# A minibinder at the phenylalanine loop of a Clp N-terminal domain

A phenylalanine sits just after a pair of prolines, in a loop leading into an arginine-bearing helix. It marks the site studied here, on a Clp protease N-terminal domain-containing protein from Actinomycetospora, and the sequence shown may be a single domain of that protein. Every structure and outcome below is a computed prediction, untested at the bench.

Target: MRLTHRQTARFTRAVQLARREAMALAAPALGTEHLLLGLAREERESGRGPLEPVDPDDLRALLPRSHPAPEAESPPFSRRAIAALAEARRLADARGDLVVGADHLLAAVAGDPDCAAVAALERLGVDVGDVWSLAVADLGRDRGPRPFVDLFR

Starting binder: MLEAMLERFEKIAESSKTQAEFDRGVKEEKRKVADRFSEEDLETLIDYGLDLLIEALISGEIGVTFDDR

Folding the sequences together gives this model.
């Protein structure tokens, strides 16, 4: 049975970029800090959004890096990163949104005050409350196509 | 051809118990067909695979680490 997934193209792209960054940094796990970096890079591709004050290269420079490992494999998602993905879905469900967008994921990440993404925003001097408020205000705005519907070239 | 690859990815998601198993299965399937698809089609396959992984992680069908961060 083929499944139609609720994640938008922007959501999936942001998570894909997060995986690439976590691999490049040889991180032991893909955490919320990597999700945030992927969201910031995806936002630069899409135009504008709540992460406008976040320079993705400055954010990346804060993240721990090991040597570029010979097994530059995708690290496992951390428990908090999975919780953020699940919370993004919960936020969409609570609003009656048909899709889960990049805005839902950003709201989930910025709404976890104990996660590494929030710590990184604070180290950059970015107002976490402003990021969260902007993401929440834009919930449901990302209604873009889902990757499955784009399988026809 | 593309439809067959989507089916293979779905079976990999259903049979994998860990993210490592899923990632290895997808990597092997992509390696087998890498020269038969355009870069654009391969990227579409990669995105579809990620969406399947996300669903499996959220549902708990694929195991997670117990480490908290």
């Amino acid at each position: 049975m083929r499944l139609t997934h609720r994640q938008t193209a922007r959501f999936t792209r942001a998570v894909q970029l997060a995986r690439r960054e976590a691999m490049a940094l040889a991180a032991p796990a893909l955490g919320t800090e990597h999700l945030l970096l992927g969201l910031a890079r995806e936002e630069r591709e899409s135009g504008r959004g709540p992460l406008e004050p976040v320079d993705p290269d400055d954010l990346r420079a804060l993240l721990p890096r090991s040597h570029p490992a010979p097994e530059a494999e995708s690290p496992p998602f951390s428990r908090r990163a999975i919780a953020a993905l699940a919370e993004a879905r919960r936020l969409a469900d609570a609003r009656g949104d048909l899709v889960v967008g990049a805005d839902h994921l950003l709201a989930a990440v910025a709404g976890d005050p104990d996660c590494a993404a929030v710590a990184a925003l604070e180290r950059l001097g970015v107002d976490v409350g402003d990021v969260w408020s902007l993401a929440v205000a834009d919930l449901g705005r990302d209604r873009g196509p889902r990757p499955f519907v784009d399988l026809f070239r | 051809m593309l439809e067959a690859m989507l089916e293979r990815f779905e079976k990999i998601a259903e049979s994998s118990k860990t993210q490592a198993e899923f990632d290895r299965g997808v990597k092997e399937e992509k390696r087998k067909v890498a020269d038969r698809f355009s870069e654009e089609d391969l990227e579409t396959l990669i995105d579809y695979g990620l969406d399947l992984l996300i669903e499996a992680l959220i549902s708990g069908e694929i195991g997670v680490t117990f480490d908290d961060r």

The 69-residue binder lays its third helix across the target's Phe11, Thr12, Val15, Phe77, Ile82 and Leu85. Its first helix meets the target's Leu151, its second reaches the proline loop, and its tail lies by the target's Arg79. Every swap is in the binder, and each design is built from and compared with the best so far, called the working design.

## The third helix and the tail

The E10D, I46W, D51L, E55D design honestly looks like an improvement in predicted binding. The binder's Asp51 hydrogen-bonded to the target's Thr12 and touched His5. Leu51 trades that bond for a wider seat reaching Gln7 and Phe148, which plausibly suits a greasy side chain. Trp46 lies against the target's Gln16 and Arg19 and hydrogen-bonds to Gln16, which isoleucine only grazed. Asp55 keeps a hydrogen bond to the target's Gln7 but gives up the salt bridge to Arg89, and Asp10 only brushes the target's N-terminus. The credit cannot be divided here, and all four swaps enter the working design.

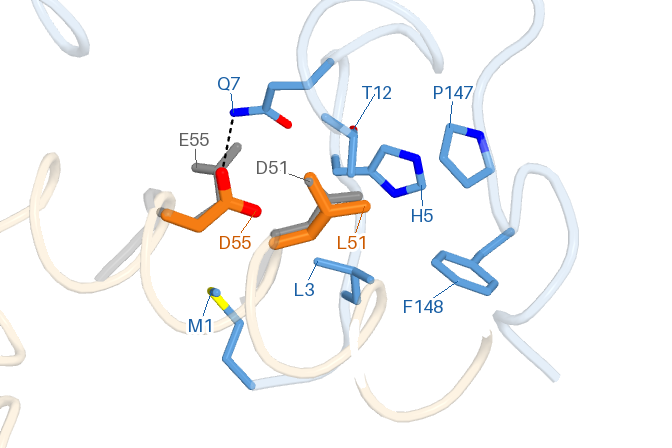
D51L and E55D near the target's His5, Gln7, Thr12 and Phe148, with old side chains gray, new ones orange and target residues blue. Each close-up shows one of several predicted models, with close polar atoms joined by dashes; a bond that most other predictions lack is treated as absent in the text.

R69K, at the tip of the tail, is predicted to disfavor binding strongly. The binder's Arg69 has no stable partner, and lysine just skims the target's Arg79. Farther off, the binder's Trp46 loosens its hold on the target's Gln16. The local contacts do not explain so large a drop, and arginine stays.

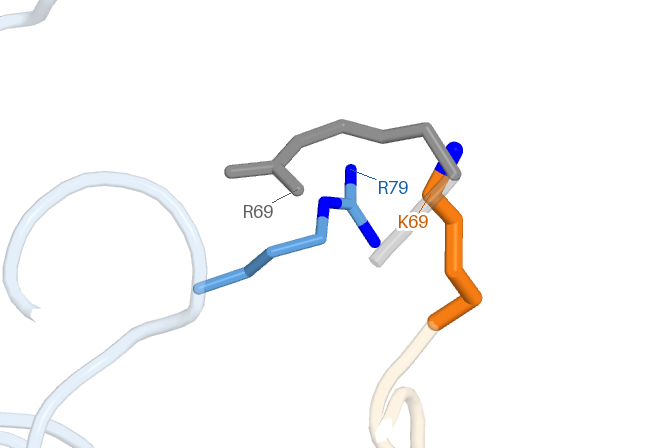
R69K beside the target's Arg79, with the old binder overlaid on the new pose.

F66Y, compared with the working design, produces tighter modelled binding. The binder's Phe66 leaned on the target's Arg79. Tyr66 rests against Pro28, Ala29 and Ser78, and its backbone hydrogen-bonds to that of Arg79. The hydroxyl shows no bond of its own, so the gain may come from a better-seated tail. The binder's Leu50 also picks up the target's Phe77, and F66Y is carried forward.

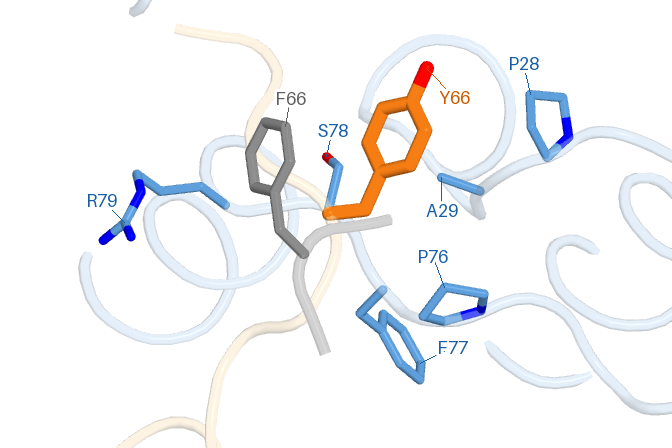
F66Y among the target's Pro28, Ala29, Ser78 and Arg79.

## Around the target's Phe77

Adding L6V, Q19G, I54F and D55T should make predicted binding far weaker, and no reliable pose emerges. In the working design, the binder's Gln19 hydrogen-bonds to the backbone of the target's Pro75 and Phe77, which a glycine has no side chain to do. Leu6, Ile54 and Asp55 meet the target's Met1, Leu85 and Gln7, respectively. Any of these swaps could be responsible, and none is kept.

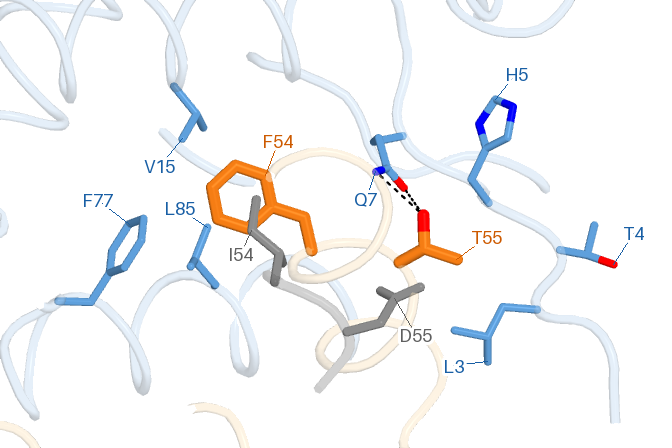
I54F and D55T near the target's Gln7, Val15, Phe77 and Leu85.

L53Q is probably a much worse binder, by prediction. Both leucine and glutamine at this third-helix position touch the target's Phe77, but a polar amide is likely a poorer cover for an aromatic ring. The binder's Gln19 also loses its bond to the target's Pro75. Leucine stays.

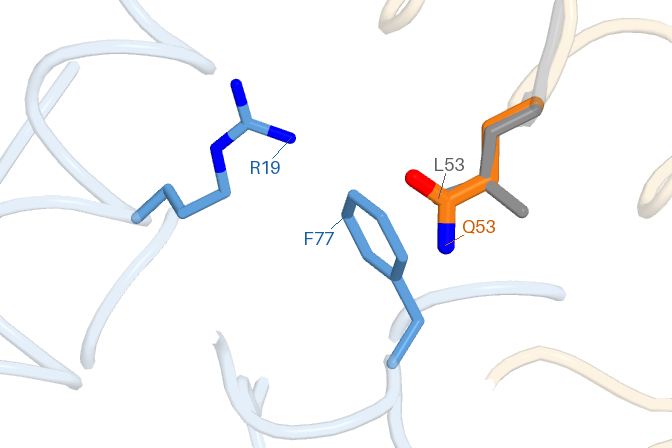
L53Q beside the target's Phe77 and Arg19.

The E7D, A20F, L57D, D68E design looks like a large step backward in predicted binding, with no trustworthy placement. L57D puts a charge where leucine covered the target's Phe77 and Ile82. D68E lengthens a side chain that bonded to the target's Ser78 and the backbone of Arg79 and Arg80. The binder's Glu7 and Ala20 hardly reached the target. The first two changes are natural suspects, though neither is isolated, and all are dropped.

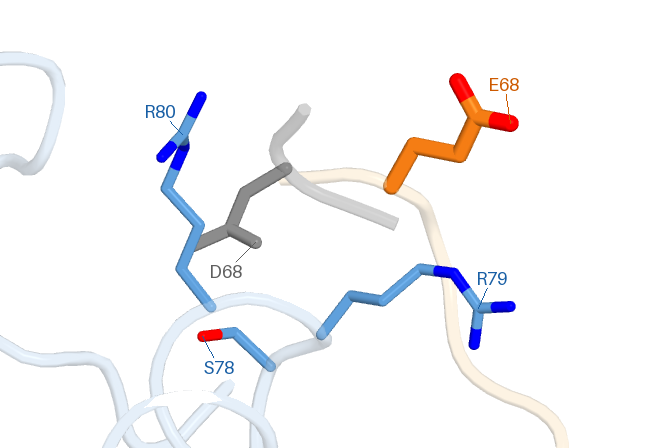
D68E by the target's Ser78, Arg79 and Arg80.

D47N, in the third helix, has a roughly neutral influence on predicted binding. Asparagine, like aspartate, touches the target's Thr12 and Phe148 and hydrogen-bonds to Gln16, so the charge seems dispensable. The working design keeps Asp47.

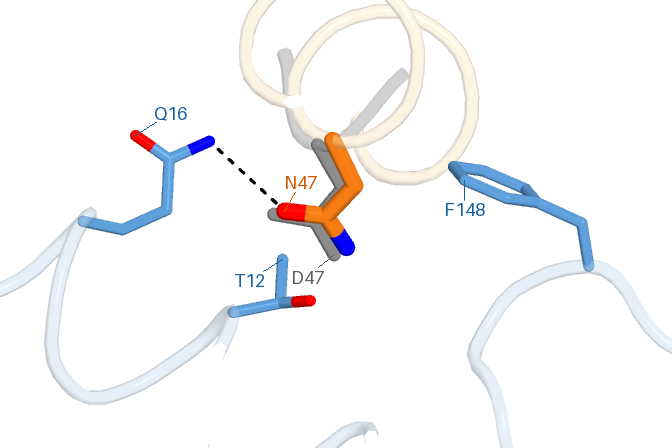
D47N with the target's Thr12, Gln16 and Phe148.

Q19E, L51M, L53K and Y66W together produce much looser modelled binding than the working design. The binder's Glu19 retains a backbone contact with the target's Phe77 but loses Pro75. Met51 lets go of the target's His5 and Gln7, Lys53 sets a charged side chain against Phe77, and Trp66 finds no lasting partner. A new salt bridge from the binder's Glu43 to the target's Arg20 does not rescue the set, which is discarded.

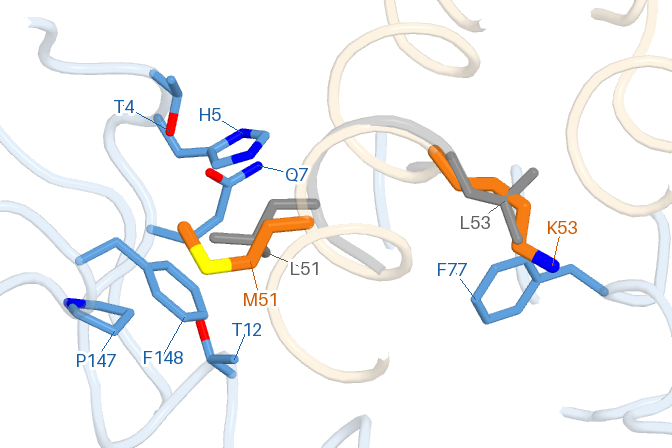
L51M and L53K near the target's His5, Thr12, Phe77 and Phe148.

Adding D23S to the second helix should make predicted binding much weaker. The binder's Asp23 only grazes the target's Arg19 and Ser74, and serine makes no consistent contact. The binder's Gln19 again loses the target's Pro75. A negative charge near Arg19 may help position this helix, though such light contacts leave that uncertain. Aspartate stays.

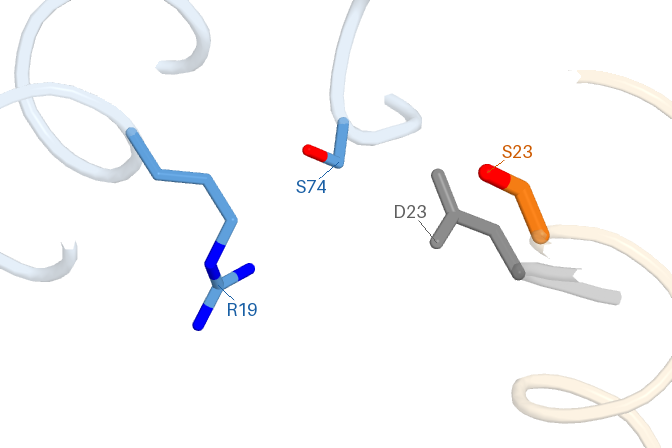
D23S near the target's Arg19 and Ser74.

L57A is probably a much poorer binder in the prediction. The binder's Leu57 spans the target's Phe77 and Ile82, whereas alanine reaches only Leu85. The binder's Ile54 gains the target's Phe11 and Val15, but bonds from Gln19 and Trp46 are lost, as though the helix resettles around a gap. Leucine is retained.

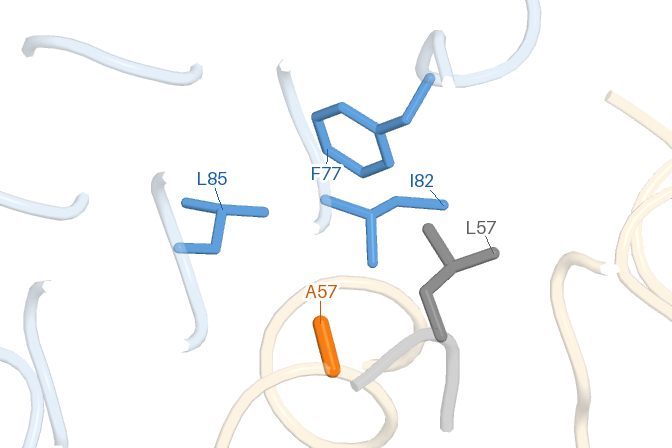
L57A with the target's Phe77, Ile82 and Leu85.

## The target's Leu85, Phe148 and chain ends

The L2F, I58Y, Y66W, R69T design honestly looks like a major step backward, with no dependable complex predicted. Larger rings replace the binder's Leu2 at the target's Leu151, its Ile58 at Leu85, Ala86 and Arg89, and its Tyr66 at Pro28 and Ala29. Arg69, which by now touches the target's Arg79, is shortened. Crowding is plausible but cannot be pinned on one swap, and none is kept.

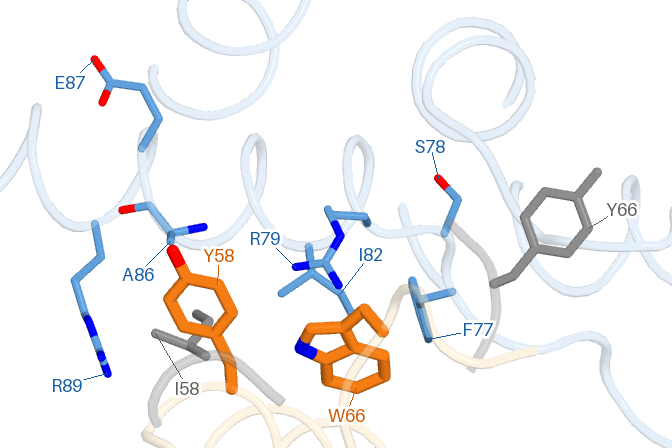
Y66W and I58Y, overlaid on the earlier pose, near the target's Ser78, Arg79, Ala86 and Arg89.

L6F, Y48R, I54V and I58R are jointly predicted to disfavor binding heavily, and the pose is again unresolved. The binder's Leu6 and Tyr48 touched the target's Met1, with Tyr48 also on Phe148, while Ile54 and Ile58 shared Leu85. Two arginines now replace uncharged packing residues, one beside the target's own Arg89, where repulsion may contribute. The working design stands.

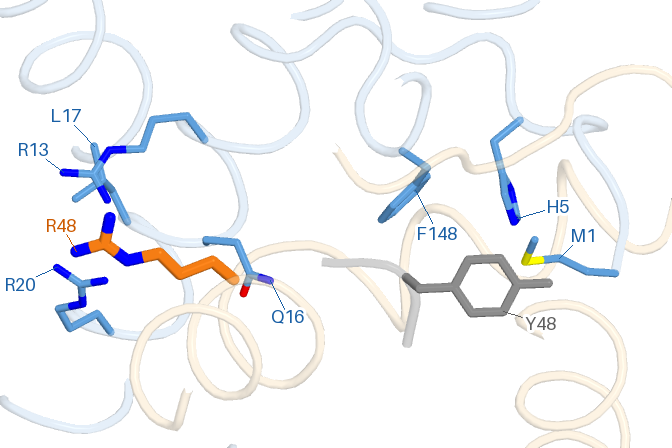
Y48R, overlaid on the earlier pose, near the target's Met1, His5 and Phe148.

L6K, in the first helix, produces looser computed binding than the working design. Leucine touches the target's Met1, while lysine turns to Phe152, and the binder's Leu50 leaves the target's Phe77. This greasy edge seems to prefer leucine, which stays.

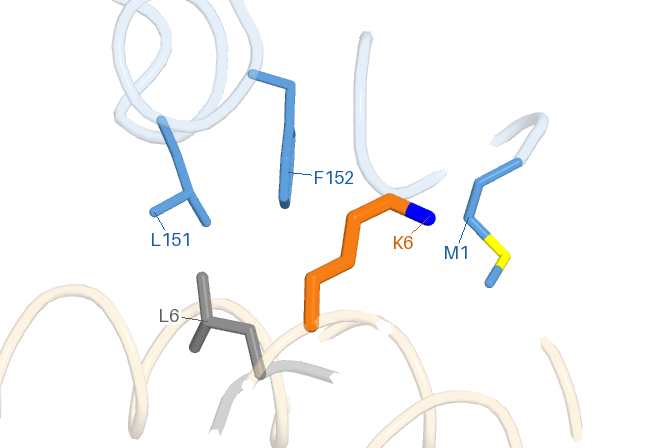
L6K among the target's Met1, Leu151 and Phe152.

Adding T44E to the third helix should weaken predicted binding sharply. Threonine and glutamate both touch the target's Phe148, whose ring offers a carboxylate little in return for shedding water. The binder's Asp68 also loses bonds to the target's Ser78 and Arg79, a distant effect with no clear cause. Threonine is kept.

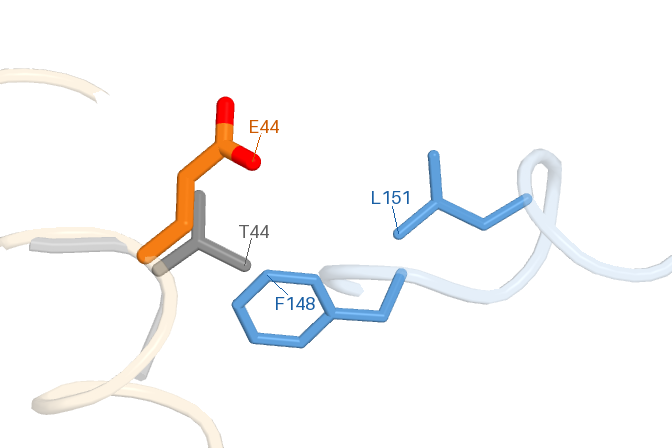
T44E beside the target's Phe148 and Leu151.

L51S is probably a worse binder, going by the prediction. Serine hydrogen-bonds to the target's His5 and Gln7 and still touches Phe148, but gives up leucine's contact with Thr12. The binder's Leu50 and Leu53 both leave the target's Phe77. Filling this spot appears to matter more than bonding to its rim, so leucine remains.

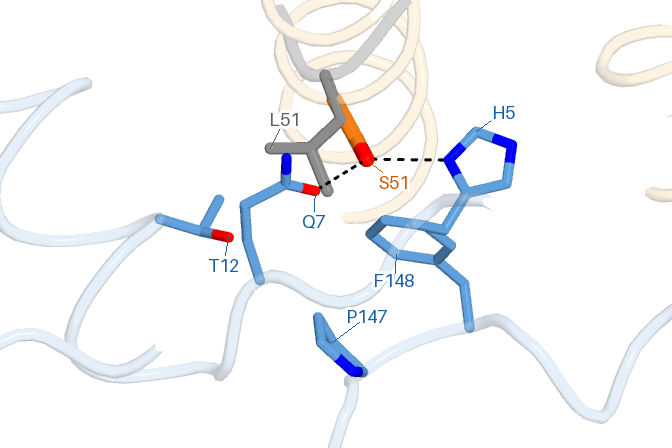
L51S with the target's His5, Gln7, Thr12 and Phe148.

## From the target's Ile82 across to Gln7

The V64Y design looks like a big step backward in predicted binding. Tyrosine meets the target's Arg79 and Ile82 just as valine does, but the binder's Asp68 loses its bond to the target's Ser78. The bulkier ring may nudge the tail out of place. Valine stays.

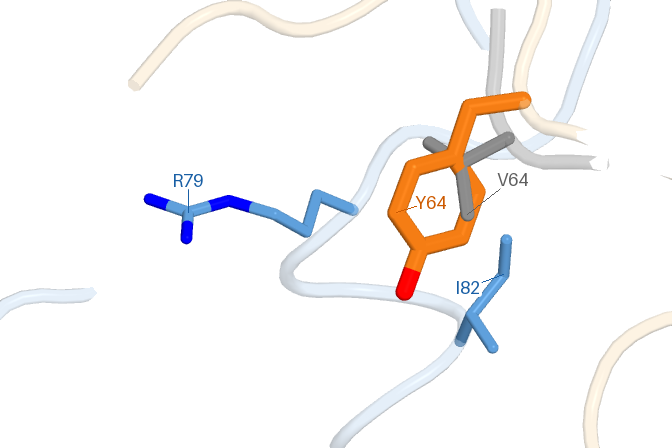
V64Y against the target's Arg79 and Ile82.

L50T, in the middle of the third helix, is predicted to disfavor binding greatly. Leucine reaches the target's Val15, Gln16, Arg19 and Phe77. Threonine gains a hydrogen bond to Arg19 but no longer reaches Gln16 or Phe77. New bonds from the binder's Asp10 to the target's N-terminal backbone do not compensate. The longer nonpolar side chain seems needed, and it is retained.

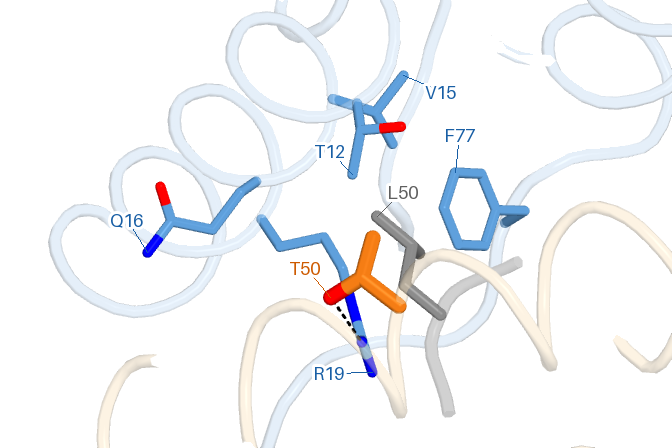
L50T with the target's Val15, Gln16, Arg19 and Phe77.

D55E, which restores the starting residue, produces far looser modelled binding than the working design. Glutamate regains the salt bridge to the target's Arg89 but drops aspartate's hydrogen bond to Gln7. Backbone bonds from the binder's Trp46 and Tyr66 disappear too. In this background the shorter acid appears to seat the helix better, and Asp55 stays.

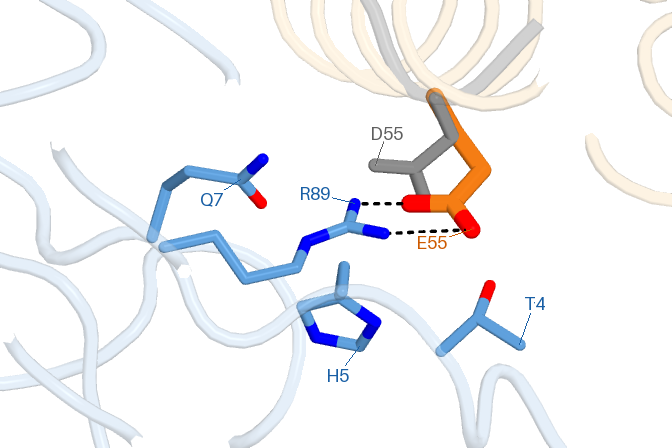
D55E with the target's His5, Gln7 and Arg89.

Adding L51M on its own should make predicted binding weaker. Methionine keeps the target's Gln7 and Phe148 and gains Thr4, but loses His5 and Thr12, and the binder's tail sheds bonds to Ser78 and Arg79. Taken with the serine result, this suggests that leucine's branched shape matters as well as its greasiness. The swap is not kept.

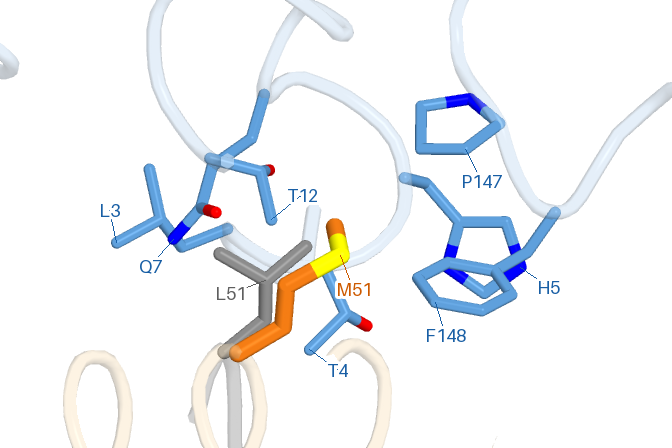
L51M among the target's Thr4, His5, Gln7, Thr12 and Phe148.

## The whole interface

The best design carries E10D, I46W, D51L, E55D and F66Y. It is predicted to bind far better than the starting binder, with a confidently modelled interface.

Final binder: MLEAMLERFDKIAESSKTQAEFDRGVKEEKRKVADRFSEEDLETLWDYGLLLLIDALISGEIGVTYDDR

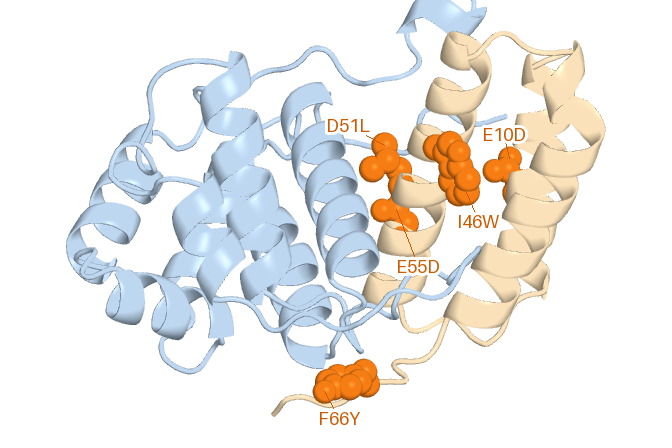
The final complex, with the target pale blue, the binder pale orange and side chains that differ from the start as orange spheres.

The predictions favor a nonpolar face on the binder's third helix, with Leu50, Leu53 and Leu57 around the target's Phe77, and Leu51 between its His5, Thr12 and Phe148. The binder's Ile54 and Ile58 cover the target's Leu85, and its Gln19 bonds to the proline loop, though these were only changed alongside other positions.

At the edges, the predictions favor a short acid at binder position 55 facing the target's Gln7, aspartate at 23, threonine at 44 and leucine at 6. Position 47 accepts aspartate or asparagine. In the tail they favor a compact Val64, Tyr66 and Arg69, with Asp68 bonding at the target's Ser78 to Arg80.

They disfavor shrinking the central leucines or making them polar, placing an acid against the target's Phe148 from position 44, and adding bulk at 64. A new hydrogen bond or salt bridge is not expected to pay for lost packing or a displaced tail.